Client: The target is a putative pterin-4-alpha-carbinolamine dehydratase from Thermosynechococcus vestitus.

Target sequence: MAERLSPADIEAQLANLPGWKQVGDRLEQTFTFKDFLGSIAFVNRLVDPAEQAGHHPDLSISWNRVTVCLTTHDVGGITQKDIDLAKVISNLAVV

Starting antibody Fv: VH: QVQLVQSGAEVKKPGASVKVSCKAFGYNFTDHLIHWVRQAPGQGLEWVGWIFPDTGMTNYAQKFQGRVTMTRDTSISTAYMELSRLRSDDTAVYYCARLDLQNPDKNIWGQGTMVTVSS VL: DIQMTQSPSSVSASVGDRVTIACRASESIIGYVNWYQQRPGKAPQLLIYAADDLASGVPSRFSGSGSGTDFTLTINSLQPEDFATYYCQQYLGSGWTFGGGTKLEIK

Backbone model:
Amino acid sequence: MAERLSPADIEAQLANLPGWKQVGDRLEQTFTFKDFLGSIAFVNRLVDPAEQAGHHPDLSISWNRVTVCLTTHDVGGITQKDIDLAKVISNLAVV
Amino acid sequence: QVQLVQSGAEVKKPGASVKVSCKAFGYNFTDHLIHWVRQAPGQGLEWVGWIFPDTGMTNYAQKFQGRVTMTRDTSISTAYMELSRLRSDDTAVYYCARLDLQNPDKNIWGQGTMVTVSS
Amino acid sequence: DIQMTQSPSSVSASVGDRVTIACRASESIIGYVNWYQQRPGKAPQLLIYAADDLASGVPSRFSGSGSGTDFTLTINSLQPEDFATYYCQQYLGSGWTFGGGTKLEIK
Repeated sequence: MAERLSPADIEAQLANLPGWKQVGDRLEQTFTFKDFLGSIAFVNRLVDPAEQAGHHPDLSISWNRVTVCLTTHDVGGITQKDIDLAKVISNLAVV
Repeated sequence: QVQLVQSGAEVKKPGASVKVSCKAFGYNFTDHLIHWVRQAPGQGLEWVGWIFPDTGMTNYAQKFQGRVTMTRDTSISTAYMELSRLRSDDTAVYYCARLDLQNPDKNIWGQGTMVTVSS
Repeated sequence: DIQMTQSPSSVSASVGDRVTIACRASESIIGYVNWYQQRPGKAPQLLIYAADDLASGVPSRFSGSGSGTDFTLTINSLQPEDFATYYCQQYLGSGWTFGGGTKLEIK
């Protein structure tokens, strides 16, 4: 069972996650692309990593922007699974 | 100085496995994906997959799924690509590469490792 | 997978010539195209990223253009060191795919 990170642990981890922020019980970042096709392509790049991790983000697509939200629903907060996937997602973002 | 240094050439028989190493210098190894790309003699480039060294997560091209395993040892900043059940058409130069889309002038390729599969 | 079709497969040209190499994607890749130069026995080297941005240290005689599915690499005033093989590569999809390459030979 994944363990909920403390607020101090989350803040320390965010120092190594440029562009990510904590919003309540979740991590959040918005990625911006040239157009809708770029947004959809980015979302498709996340499929295999999310399936491999057994951990899936909440996604909101608004034209050329994709907001990625990560939380561990089982424990109602942020875990290392969220942090690890956020790092991978940042590497898959294309600017 | 940022660089990727690969292990030496290998000669293998069909059915064997090969494990190529790629040691990173001059940057934080866990921060960036490592891609593997191969090139058969006289032919074009073919992507094999990537590994994210921090977590060990991998993504393989469909052609190699089931035969390739990518691993890493973060204590020595080294990525590995192992290809099993080798056949003659696996003969190629295997490259590791770091693509940094935010700093494209820091795209770094290893020198390549020749793997020859012959009976 | 996104297929990258590159043409021509080879071109013969003289120093000072203008050369254009084309690359077509099987579906829109927007502008997520790299171009590489590869000399015999060497690893590929990045020339162009994001369809039209020059990598650091690349001479201005190289340029890239295109969007959607059709992309070009242009070399203005060919120099002796430009005789090499050139590859396009998409990086929009979940994995990389490369064009088949264009070998640029001295006439």

Consultant: Every structure and binding outcome here is computed, not measured.

Client: Numbering each chain sequentially, VH Phe52 rests against target Lys87 and Val88. Would p.Phe52Asn hurt the binder's grip?

Consultant: Yes, predicted binding weakens greatly. No reliable pose emerges; small, polar asparagine probably cannot replace the ring's packing.

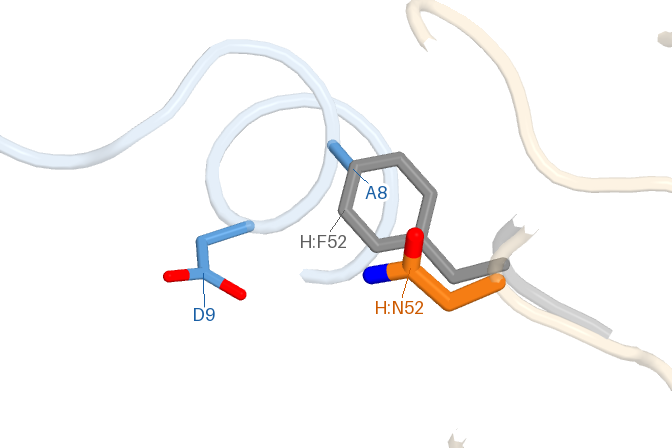
VH p.Phe52Asn, old binder overlaid on the new pose, with the old side chain gray, the new orange, and target Ala8 and Asp9 blue. Each close-up shows one of several predicted models, with close polar atoms joined by dashes; only those that persist from model to model count as bonds in the text.

Client: VH Asp100 has no stable target contact. Does p.Asp100Leu strengthen, weaken or preserve binding?

Consultant: Strengthens, by this estimate, so it is kept. Leucine makes no stable contact either, but VH Gln102 now meets target Ala93, suggesting that CDR-H3 settles differently.

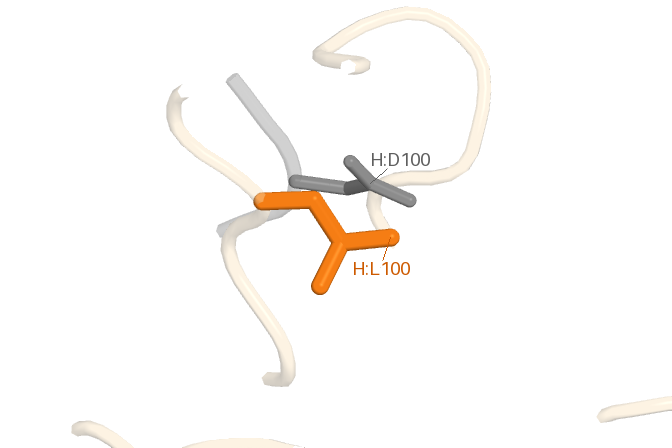
VH p.Asp100Leu, with no target residue nearby.

Client: VL Leu92 touches target Ala41 and makes a backbone hydrogen bond to Arg45. Does p.Leu92Trp reduce binding?

Consultant: Yes, sharply, in the prediction. Tryptophan reaches target Leu37 and Ala41, but VL Ile30 loses target Lys34 and VL Ser94 loses target Arg45. Its bulk may displace neighboring loops.

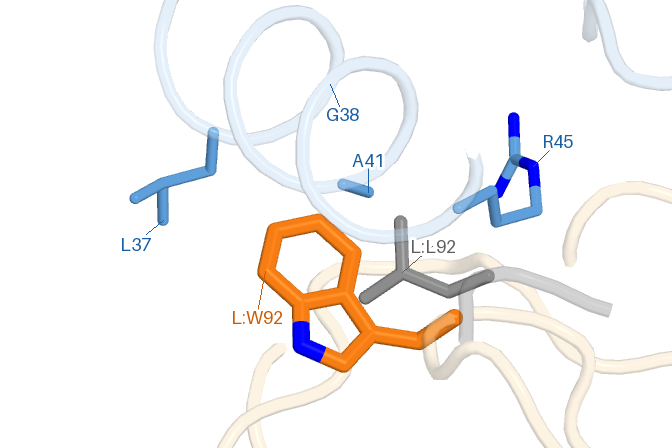
VL p.Leu92Trp with target Leu37, Gly38, Ala41 and Arg45.

Client: VH Met57 contacts target Pro49, Ala53 and Val88; VH Leu101, target Leu92, Val94 and Val95; VH Gln102, target Ala93. VL Gly93 grazes target Arg45. Say we engineer VH p.Met57Leu/p.Leu101Arg/p.Gln102Phe with VL p.Gly93Trp. Gain, loss or no real change?

Consultant: A large predicted loss. The mutant has no dependable pose, and no single substitution can be blamed.

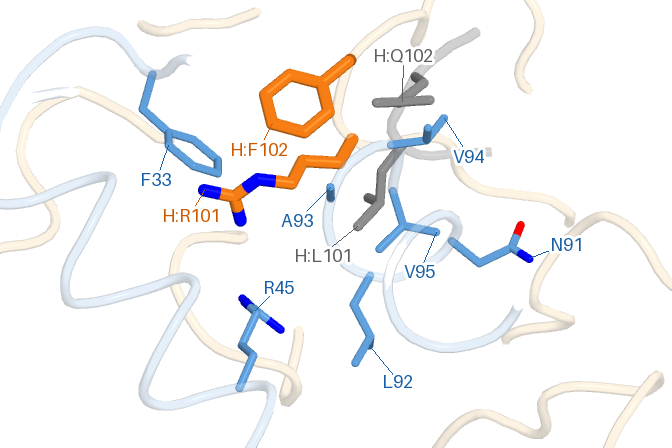
VH p.Leu101Arg/p.Gln102Phe with target Phe33, Arg45 and Asn91 through Val95.

Client: Does VH p.Gln102Arg, at that contact with target Ala93, improve complementarity?

Consultant: No, modelled binding is far worse. Arginine lies against target Val95 instead, while VL contacts with target Lys34 and Arg45 disappear, perhaps because the binder shifts.

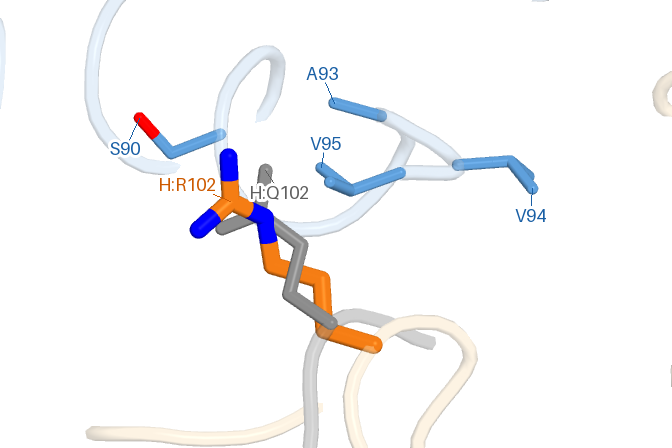
VH p.Gln102Arg with target Ser90, Ala93, Val94 and Val95.

Client: VL Ala51 lacks a lasting target contact. Does p.Ala51Asn bind less well than the best design so far?

Consultant: No, it is predicted to bind far better and carries forward. The effect looks indirect, since asparagine gains no steady contact. VL Tyr32 now hydrogen-bonds to target Asp35 and meets Gly38, while VL Ile30 trades target Lys34 and Leu37 for Ile40.

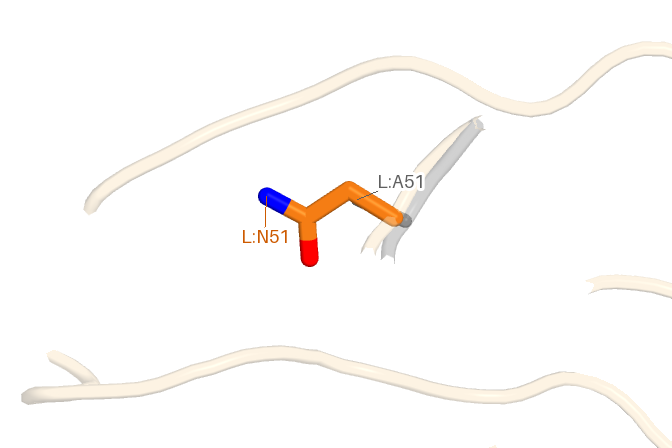
VL p.Ala51Asn, old binder overlaid on the new pose, with no target residue nearby.

Client: VH Gln102 now only brushes target Ala93. Would p.Gln102Arg hurt in this background?

Consultant: No, predicted binding holds steady, though it is not adopted. Arginine rests on target Ala93, and VH Leu101 gains a backbone hydrogen bond with target Val95. Arginine's cost apparently depends on the surrounding pose.

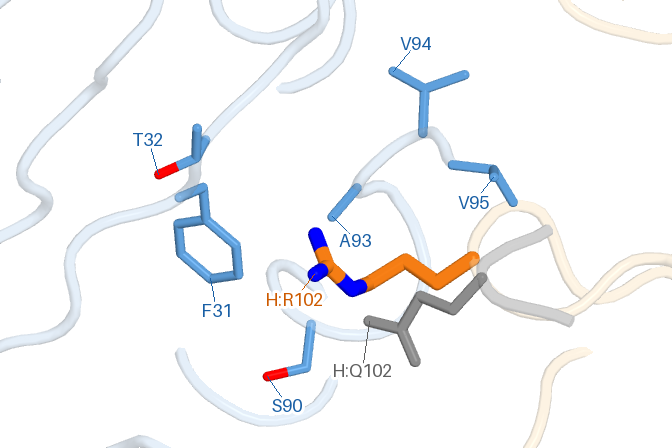
VH p.Gln102Arg with target Phe31, Thr32, Ser90 and Ala93 through Val95.

Client: VL Ser94 hydrogen-bonds to target Asp48. What is your estimate for p.Ser94Trp?

Consultant: Slightly weaker binding, by this estimate. Tryptophan merely skims that aspartate. New contacts between VL Tyr91 and target Val95 may partly offset losing serine's bond.

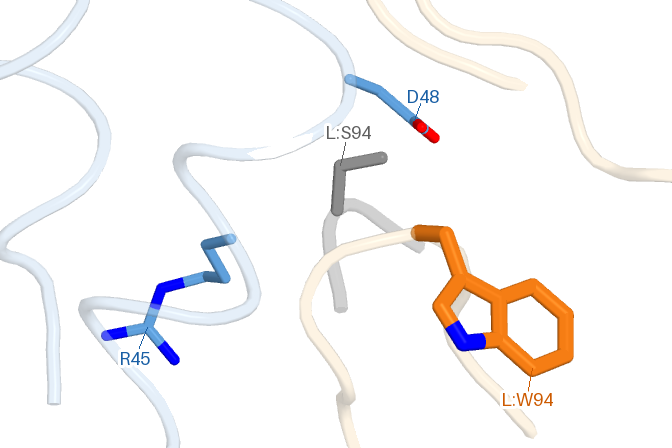
VL p.Ser94Trp with target Arg45 and Asp48.

Client: VL Gly93 lightly touches target Asn44 and Arg45. Does p.Gly93Tyr reduce binding?

Consultant: Yes, computed binding falls. Tyrosine packs against target Asn44 and Val47, but VL Ser94 loses its bond to target Asp48, and VL Ile30 leaves target Ile40. Accommodating the ring seems to cost more than it returns.

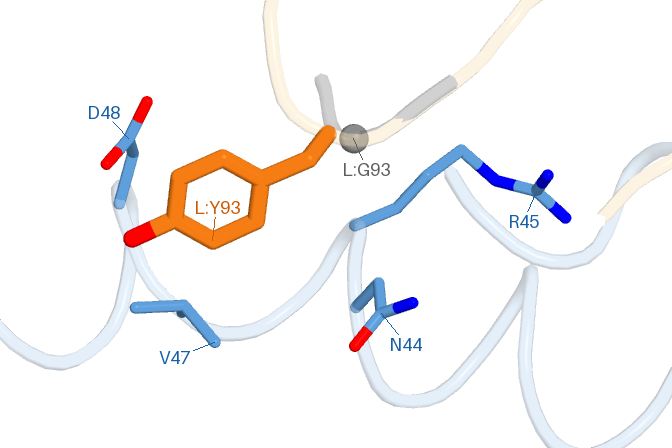
VL p.Gly93Tyr with target Asn44, Arg45, Val47 and Asp48.

Client: VH Thr55 leans on target Asp84. With p.Thr55Ile, gain, loss or no real change?

Consultant: No real predicted change, so threonine stays. Isoleucine meets the same aspartate, suggesting the hydroxyl is dispensable.

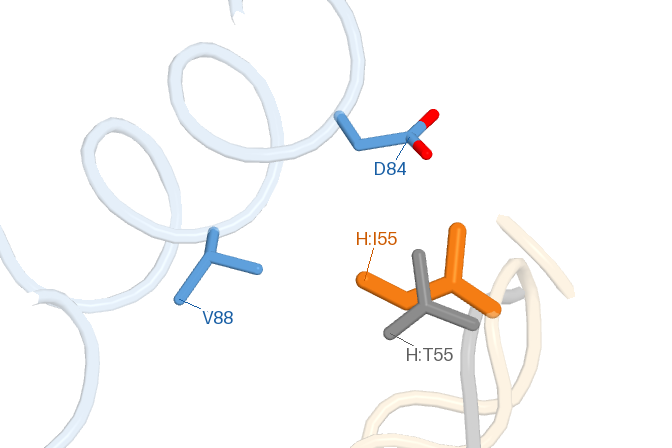
VH p.Thr55Ile with target Asp84 and Val88.

Client: VH Thr55 contacts target Asp84, VL Gly31 grazes target Leu37 and Ala41, and VH Phe29 and VL Leu92 currently lack stable contacts. Does VH p.Phe29Leu/p.Thr55Ile with VL p.Gly31Ser/p.Leu92Pro improve complementarity?

Consultant: Yes, predicted binding improves slightly, making this the best design so far. Those positions' contacts are unchanged, but VL Tyr32 gains target Leu37, VL Tyr91 gains target Leu92, and VL Ser94 loses its bond to target Asp48. Subtle loop reshaping is plausible, though no substitution earns individual credit.

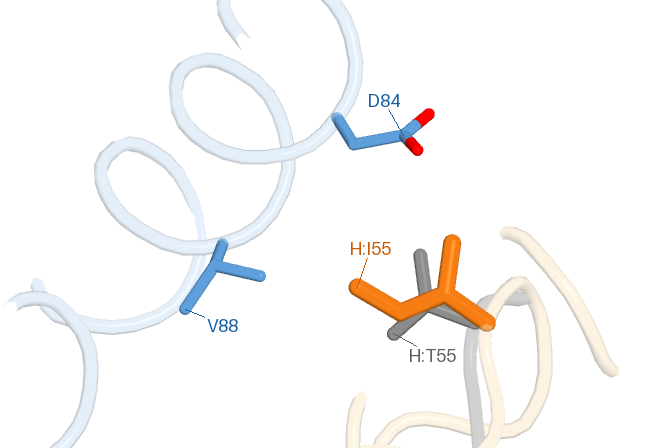
VH p.Thr55Ile in the combined mutant, with target Asp84 and Val88.

Client: VL Ala55 makes no persistent target contact. Does the p.Ala55Val mutant bind less well?

Consultant: No, about as well in the model, and it is left out. Valine also stays off the target, which probably explains the tolerance.

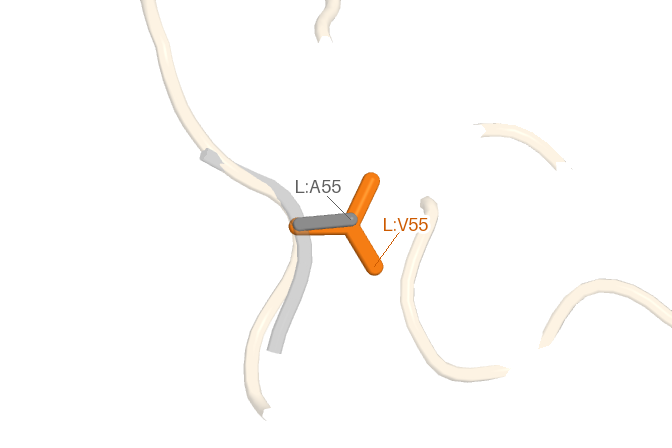
VL p.Ala55Val, with no target residue nearby.

Client: VH Met57 nestles against target Pro49 and Val88. Would p.Met57Trp hurt the grip?

Consultant: Yes, it is expected to weaken binding. Tryptophan keeps target Val88 and reaches Ala53 and Leu85, but gives up Pro49. Flexible methionine may fit this hydrophobic patch better than a rigid ring.

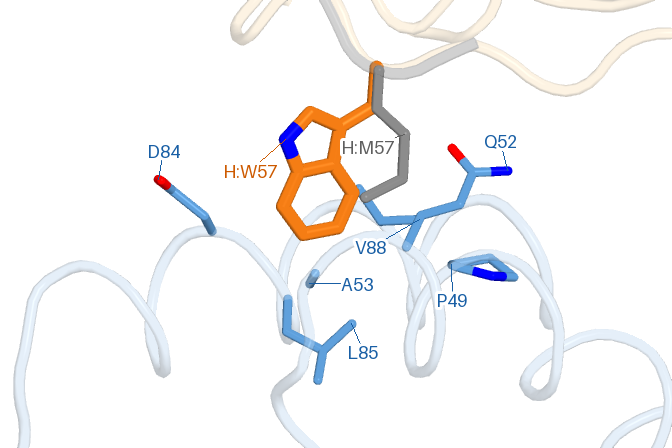
VH p.Met57Trp with target Pro49, Ala53, Leu85 and Val88.

Client: VH Asp31 makes a backbone hydrogen bond to target Asn91, VH Phe52 covers target Lys87 and Val88, VH Asn59 brushes target Asp48, and VL Tyr49 has no consistent contact. Does VH p.Asp31His/p.Phe52Thr/p.Asn59His with VL p.Tyr49Val strengthen, weaken or preserve binding?

Consultant: Weakens, by this estimate. VH His59 hydrogen-bonds to target Asp48 and VL Val49 meets target Val95, but VH His31 scarcely reaches target Asn91, and VH Thr52 retains only target Val88. Losing the ring may again matter, although this mutant cannot isolate it.

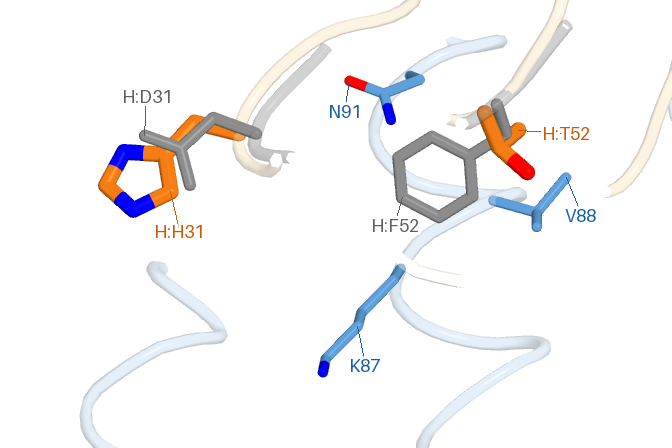
VH p.Asp31His/p.Phe52Thr with target Lys87, Val88 and Asn91.

Client: VH His32 only just reaches target Asn91. Does p.His32Tyr reduce binding?

Consultant: No, predicted binding holds, and histidine stays. Tyrosine touches that asparagine just as lightly, so neither ring seems to contribute much.

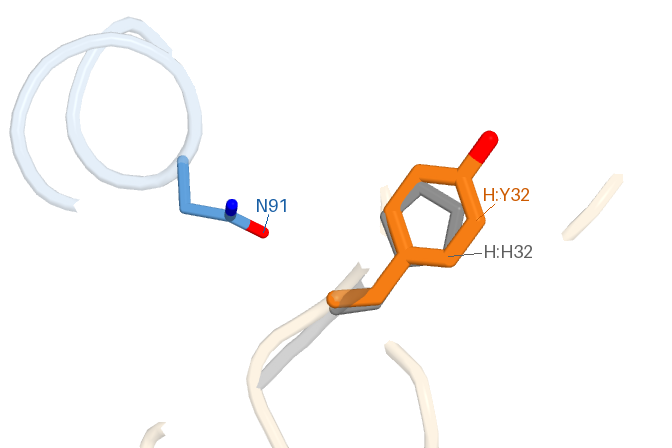
VH p.His32Tyr with target Asn91.

Client: Which design is best overall?

Consultant: The one carrying VH p.Phe29Leu/p.Thr55Ile/p.Asp100Leu and VL p.Gly31Ser/p.Ala51Asn/p.Leu92Pro. It is predicted to bind far better than the start, with a confidently modelled interface.

Final design: VH: QVQLVQSGAEVKKPGASVKVSCKAFGYNLTDHLIHWVRQAPGQGLEWVGWIFPDIGMTNYAQKFQGRVTMTRDTSISTAYMELSRLRSDDTAVYYCARLLLQNPDKNIWGQGTMVTVSS VL: DIQMTQSPSSVSASVGDRVTIACRASESIISYVNWYQQRPGKAPQLLIYANDDLASGVPSRFSGSGSGTDFTLTINSLQPEDFATYYCQQYPGSGWTFGGGTKLEIK

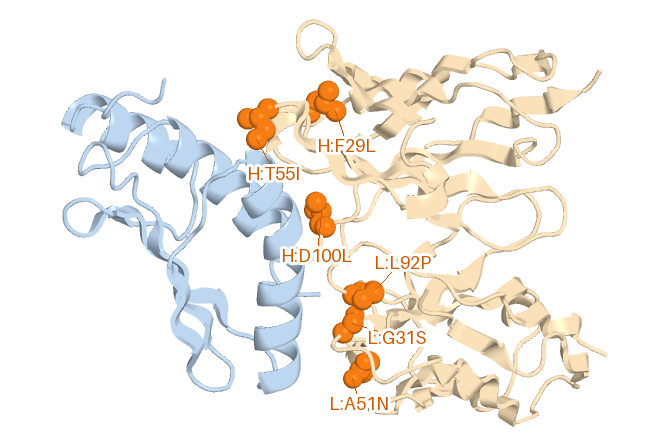
The final complex, target pale blue and binder pale orange, with substituted side chains as orange spheres.

Client: What does this target want from a binder?

Consultant: The predictions favor hydrophobic cover over the target's helices: aromatic VH Phe52 on target Lys87 and Val88, VH Trp50 on target Pro49 and Leu92, and flexible VH Met57 on target Pro49 and Val88. Around these, acidic VH Asp54 pairs with target Lys87. Backbone hydrogen bonds link VH Asp31 and Leu33 to target Asn91, VH Thr58 to target Gln52, and VH Gln102 to target Val94.

VL Tyr32 supplies a ring against target Leu37 and Gly38 and hydrogen bonds to Lys34 and Asp35. Acidic VL Asp52 and Asp53 form salt bridges with target Lys34, while VL Tyr91 covers target Arg45 and Leu92.

The clearest predicted gains, VH Leu100 and VL Asn51, come from loop positions without steady target contact. The predictions discourage small polar replacements for VH Phe52 and bulky aromatics at VH 57 or VL 92, 93 and, mildly, 94, even where a larger ring adds contacts of its own.